# Changing a nanobody one residue at a time against an S4 domain protein

The target was the RNA-binding S4 domain-containing protein from Kineococcus.

Target sequence: MEPEVEPEVVEVTGVVRLGQFLKLAGAVETGGQAREALLAGDVTVNEEVEERRGRQLSDGDLVELGGGAWTVHVMG

Starting nanobody (VHH) sequence: QVQLVESGGGLVQPGGRLRLSCAASGFTFRLYNMQWYRQSPGTERELVAAINLSGKRTDYGDSVKGRFTISRDNAKTTVYLEMNSLKPEDTATYYCSALKRLLQYWGRGTQVTVSS

Structure prediction before any mutation:
Amino acid sequence: MEPEVEPEVVEVTGVVRLGQFLKLAGAVETGGQAREALLAGDVTVNEEVEERRGRQLSDGDLVELGGGAWTVHVMG
Amino acid sequence: QVQLVESGGGLVQPGGRLRLSCAASGFTFRLYNMQWYRQSPGTERELVAAINLSGKRTDYGDSVKGRFTISRDNAKTTVYLEMNSLKPEDTATYYCSALKRLLQYWGRGTQVTVSS
């Protein structure tokens, strides 16, 4: 078990896709940046590389990009 | 425990080639960006090459671009540096590095000497 910075919890409502989530979480500033990061293989969901910006996220999913990590919390 | 063990260094003539390997253990290799750095006595350590998690994105220092190629094999938990057209200026200790978020690990280095 490695020491890690605790992921930031990001609250969402309804269906959120990975590309939208990266912008919402502040991991990228634009949809273009999200697309570039995903196609390069820089993003993981639950410790697996994900290249599809349309990947639907579920409550508890762990998203990582570069120096940041975020946990999806689906409200309601 | 984390280990990064470099190998493949040695003495080579100008214009020659070498292949460096860095065997990794003690951490989840596929989740780390990997880099090669080098340092000569009296100088700052400099980035030589970097490769992301998937292997699709690579970067190189200007002085090695076109001559060096970084690659990785996640199944063997190993990163490589193929060095071609070697020059005396490439003489240095070469270090493997692994980076995930704020965590960075370093190897002990392997010596590359390019000399007539």

All structures and outcomes here are computed predictions that have not been verified by experiment.

## Round 1: p.Arg101Val

The prediction was that p.Arg101Val, in the binder's CDR3 (numbered sequentially along the chain), probably left it binding the target less tightly. Arg101 had formed a salt bridge with target Glu64 and rested against target Gly67 and Ala69. With valine there, the nanobody could not be placed reliably on the target. I suspect that the starting design depended on that charge pair. The change was dropped.

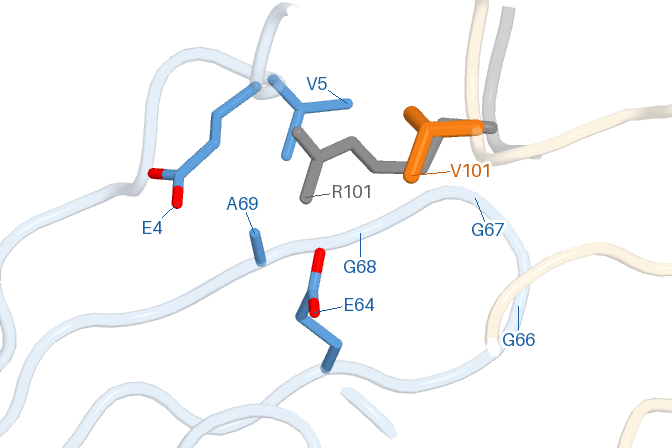
Binder change p.Arg101Val, with the old side chain in gray, the new one in orange, and target residues including Glu64, Gly67 and Ala69 in blue. Each close-up shows one of several predicted models, with close polar atoms joined by dashes; only those that persist from model to model count as bonds in the text.

## Round 2: p.Leu31Lys

With p.Leu31Lys introduced in CDR1, the binder's predicted affinity fell sharply. Leu31 had lain against target Glu47, and the lysine variant had no dependable binding arrangement. Lysine beside glutamate looks attractive on paper, but glutamate also has a nonpolar stem, which a branched leucine may have covered better. The starting design remained the baseline.

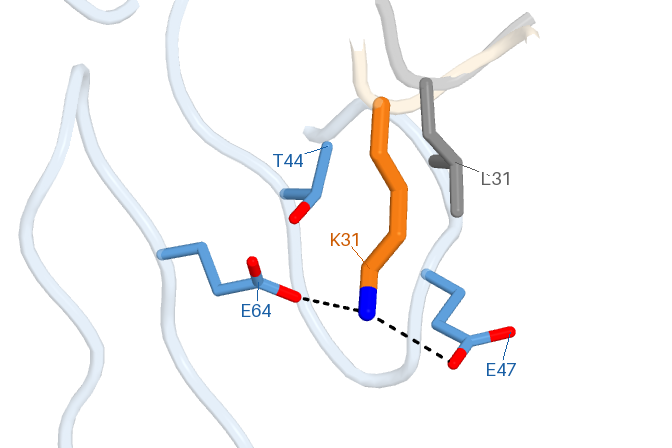
Binder change p.Leu31Lys beside target Thr44, Glu47 and Glu64.

## Round 3: p.Arg101Ser

Following p.Arg101Ser in CDR3, modelled binding was reduced. Serine is short and neutral, so it could hardly reproduce arginine's salt bridge to target Glu64 or its packing on target Gly67 and Ala69. No convincing complex emerged, perhaps because serine offered nothing in exchange. The baseline stood.

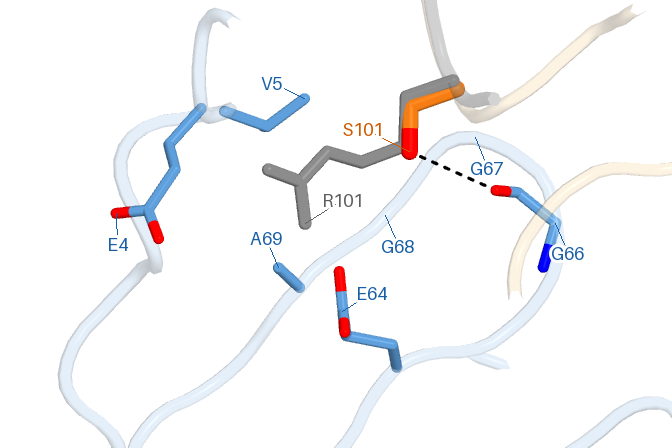
Binder change p.Arg101Ser near target Glu64, Gly67 and Ala69.

## Round 4: p.Lys100Arg

I'd call p.Lys100Arg, in CDR3, a predicted winner for binding the target. Lys100 had paired with Glu64 on a target strand. Arginine kept that salt bridge and added others to Glu2 and Glu47 in the target's loops. Both side chains are positive, so the benefit likely came from geometry: arginine's broad guanidinium group can engage carboxylates in several directions at once. This variant became the baseline.

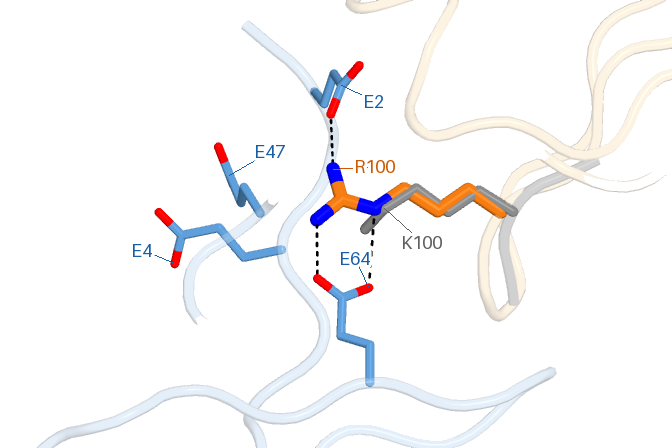
Binder change p.Lys100Arg among target Glu2, Glu4, Glu47 and Glu64.

## Round 5: p.Asn52His

Going by the model, p.Asn52His in CDR2 probably left the binder holding the target far less tightly. Asn52 had hydrogen bonded to the backbone of target Ala40, a helix residue, and to target Asp42 in the following loop. With histidine, the binder's placement became uncertain. Histidine can also make hydrogen bonds, but its ring presumably could not match the fit of the smaller amide. Asn52 stayed.

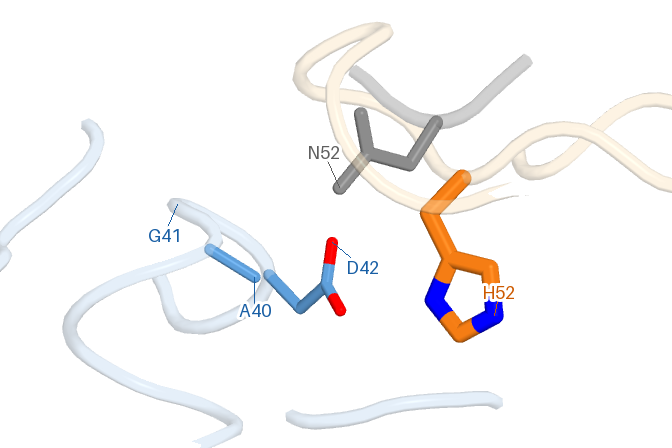
Binder change p.Asn52His beside target Ala40, Gly41 and Asp42.

## Round 6: p.Arg30Asn

With p.Arg30Asn introduced in CDR1, computed affinity fell. Arg30 had made a hydrogen bond to the backbone of target Glu47 and a salt bridge to target Glu48. Asparagine found no lasting partner, and binder Ser54 also lost its packing against target Gly41. The shorter, neutral side chain apparently lacked the reach and charge for this acidic loop, and the baseline kept Arg30.

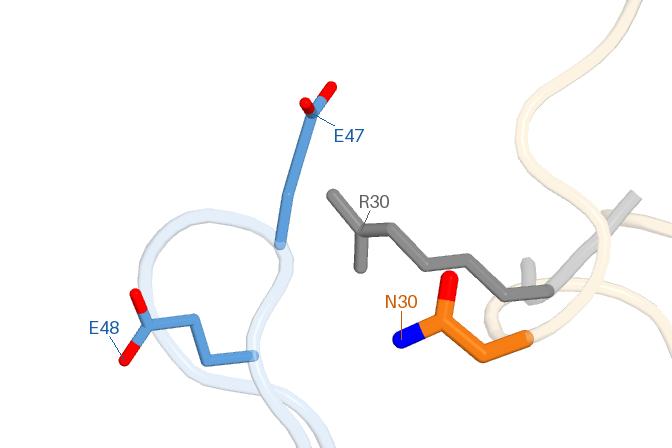
Binder change p.Arg30Asn with target Glu47 and Glu48.

## Round 7: p.Ser54Asp

Following p.Ser54Asp in CDR2, predicted binding was greatly reduced. Ser54 had hydrogen bonded to the backbone of target Ala40 and sat against target Gly41, whereas the aspartate variant had no well-defined docking position. My reading is that a larger, negative side chain was unwelcome so close to the backbone on an already acidic surface. The change was discarded.

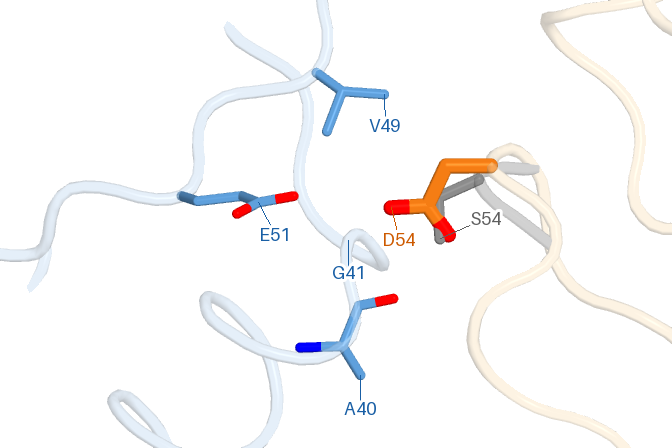
Binder change p.Ser54Asp, overlaid on the earlier design's pose, with target Ala40, Gly41, Val49 and Glu51.

## Round 8: p.Asn52Tyr

I'd call p.Asn52Tyr, in CDR2, a heavy loser for predicted binding. The asparagine that had bonded to target Asp42 and the Ala40 backbone was removed again, and again no trustworthy complex resulted. Taken with histidine, this suggested that the site had little room for a ring, even one with a polar group. The baseline was unchanged.

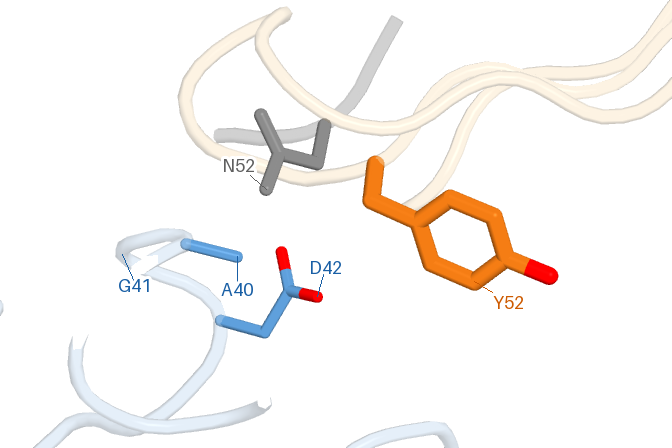
Binder change p.Asn52Tyr beside target Ala40, Gly41 and Asp42.

## Round 9: p.Ser54Ala

As modelled, p.Ser54Ala in CDR2 probably left the binder gripping the target more tightly. Alanine gave up the hydrogen bond to the backbone of target Ala40 but stayed against target Gly41. Nearby, binder Leu53 gained packing on target Asp42 and Val49, and binder Lys56 gained a hydrogen bond to the backbone of target Leu39.

Removing the hydroxyl seemed to let the loop settle more favorably. It also implied that aspartate's trouble had been its charge or size, since serine's hydrogen bond was dispensable. Ala54 joined Arg100 in the baseline.

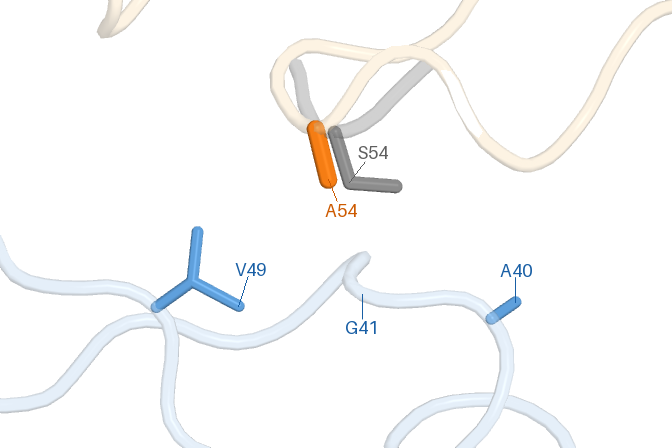
Binder change p.Ser54Ala near target Ala40, Gly41 and Val49.

## Round 10: p.Leu53Ile

With p.Leu53Ile introduced in CDR2, predicted affinity held about steady. Leucine had touched target Asp42 and Val49, while isoleucine kept only Val49. The hydrophobic contact with valine, which either isomer could supply, may have been the more useful part. The baseline retained Leu53.

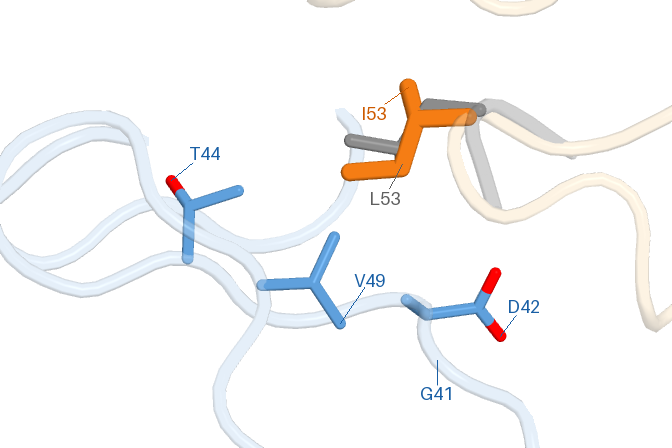
Binder change p.Leu53Ile with target Gly41, Asp42, Thr44 and Val49.

## Round 11: p.Leu31Asn

Following p.Leu31Asn in CDR1, computed binding was much reduced. Asparagine replaced leucine's packing on target Glu47 with a hydrogen bond to that residue's backbone. Meanwhile, binder Arg30 lost its own bond to the Glu47 backbone, and binder Leu53 came away from target Asp42. The new bond thus came with losses elsewhere. Since lysine had also fared badly, the position appeared to prefer nonpolar packing. Leu31 stayed.

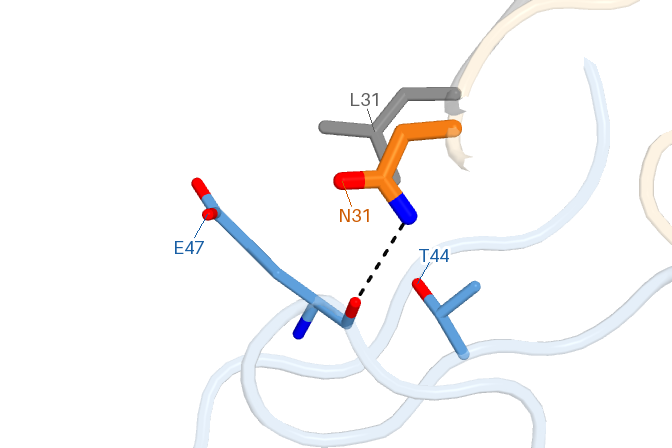
Binder change p.Leu31Asn beside target Thr44 and Glu47.

## Round 12: p.Arg101Val

I'd call p.Arg101Val, in CDR3, a winner for modelled binding on this baseline. Arg101 had hydrogen bonded to the backbone of target Val5, leaned on target Glu64 and Ala69, and formed a salt bridge with Glu64. Valine instead nestled among target Val5, Glu64, Gly67, Gly68 and Ala69. Binder Arg100 gained packing on target Val5 but lost its salt bridge to target Glu2, and binder Tyr32 stopped packing on Glu2.

The same change had hurt in round 1, before p.Lys100Arg and p.Ser54Ala were present. Plausibly, a binder better anchored elsewhere could trade a charge pair for a compact nonpolar fit, although neither earlier change could be singled out as the cause. Val101 was carried forward.

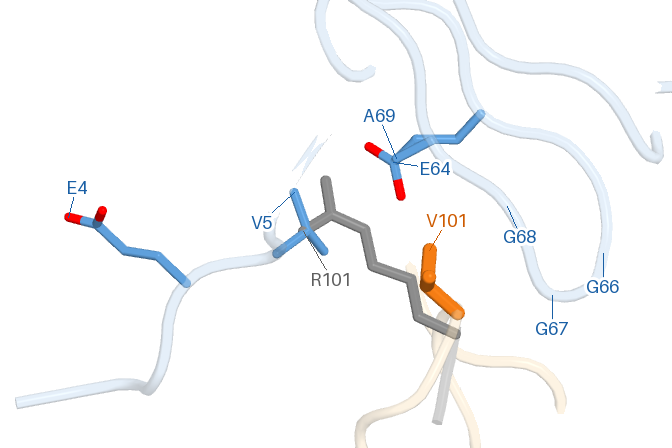
Binder change p.Arg101Val among target Val5, Glu64, Gly67, Gly68 and Ala69.

## Round 13: p.Arg100Tyr

By the prediction, p.Arg100Tyr in CDR3 probably left the binder attached far less tightly. Arg100 had bridged target Glu47 and Glu64 while lying against target Val5. The tyrosine variant could not be positioned with any certainty. A neutral ring can pack but cannot form salt bridges, so positive charge, which lysine had also supplied, was likely needed between these glutamates. Arg100 remained.

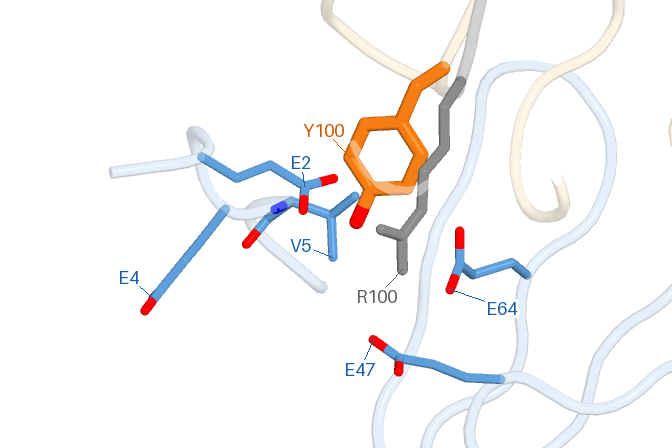
Binder change p.Arg100Tyr, overlaid on the earlier design's pose, with target Val5, Glu47 and Glu64.

## Round 14: p.Leu53Ile

With p.Leu53Ile introduced into the baseline that now carried Val101, expected affinity again stayed roughly level. As before, this CDR2 side chain kept its contact with target Val49 and let go of target Asp42. The altered CDR3 seemed to have little bearing on this site, and the change was not kept.

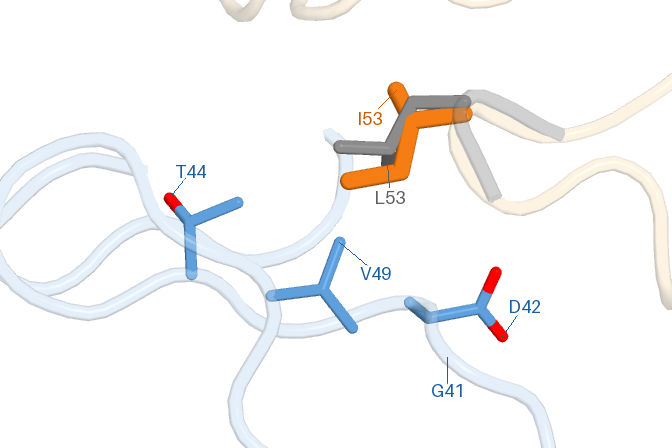
Binder change p.Leu53Ile near target Asp42 and Val49.

## Round 15: p.Leu103Ile

Following p.Leu103Ile in CDR3, predicted binding was essentially unaltered. Leucine had rested on Pro3 near the target's N terminus, and isoleucine reached target Val5 as well. The added contact brought no clear benefit, perhaps because the two isomers buried a similar amount of nonpolar surface. The baseline kept Leu103.

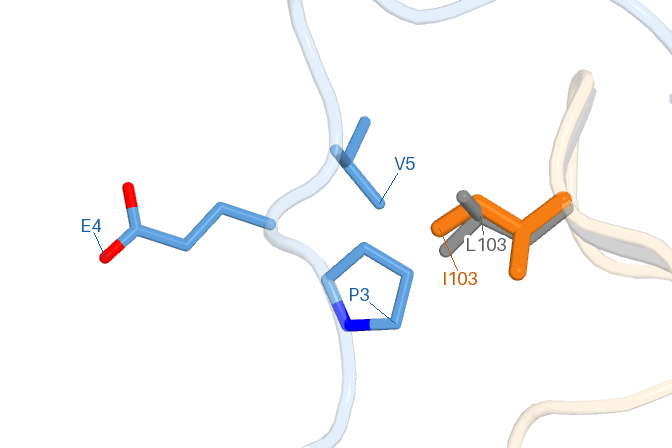
Binder change p.Leu103Ile beside target Pro3, Glu4 and Val5.

## Round 16: p.Lys56Gly

I'd call p.Lys56Gly, in CDR2, a loser by a wide margin for computed binding. On the target, Lys56 had hydrogen bonded to the Leu39 backbone, packed against Ala40 and formed a salt bridge with Glu51. Glycine only grazed Ala40.

Binder Leu53 and Ala54 also lost their packing on target Asp42 and Gly41, respectively, although binder Arg100 regained its salt bridge to target Glu2. Beyond removing lysine's own contacts, glycine may have loosened the loop. The change was dropped.

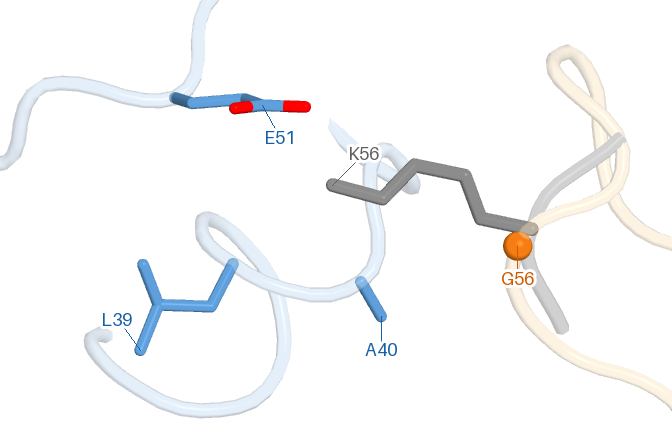
Binder change p.Lys56Gly with target Leu39, Ala40 and Glu51.

## The resulting design and what the target wants

The best design carried p.Ser54Ala, p.Lys100Arg and p.Arg101Val, and was predicted to bind far better than the starting nanobody, with a confidently modelled interface.

Final sequence: QVQLVESGGGLVQPGGRLRLSCAASGFTFRLYNMQWYRQSPGTERELVAAINLAGKRTDYGDSVKGRFTISRDNAKTTVYLEMNSLKPEDTATYYCSALRVLLQYWGRGTQVTVSS

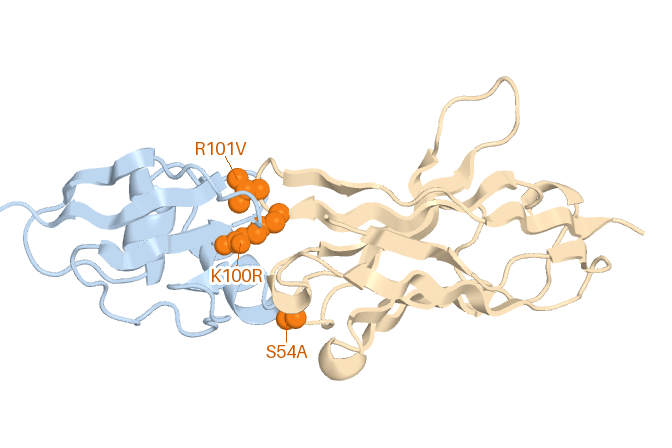
The whole final complex, with the target in pale blue, the binder in pale orange, and the side chains that differ from the start as orange spheres.

The predictions favored long, positive side chains at particular places on this acidic surface. Binder Arg100 paired with target Glu47 and Glu64, and binder Lys56 with target Glu51. Binder Arg30 held the backbone of target Glu47, though its salt bridge to target Glu48 was absent from the final complex.

Elsewhere they favored close fit: a compact amide at binder position 52 for target Ala40 and Asp42, a small nonpolar residue at 54 against target Gly41, and leucine at 31 against target Glu47. Valine at binder position 101 suited the patch around target Val5 and Gly67 to Ala69, but only in the design that already had Arg100 and Ala54. Leucine and isoleucine served about equally at binder positions 53 and 103. Other contacts went untested, namely binder Phe27 and Thr28 with target Glu2, binder Arg57 with target Asp42, and binder Tyr105 with target Pro3.

On the binder, the predictions argued against rings at 52 or 100, negative charge at 54, polar replacements at 31, and short neutral residues at 30 or 56. They favored keeping the well-placed positive charges and fitting small or nonpolar side chains around them.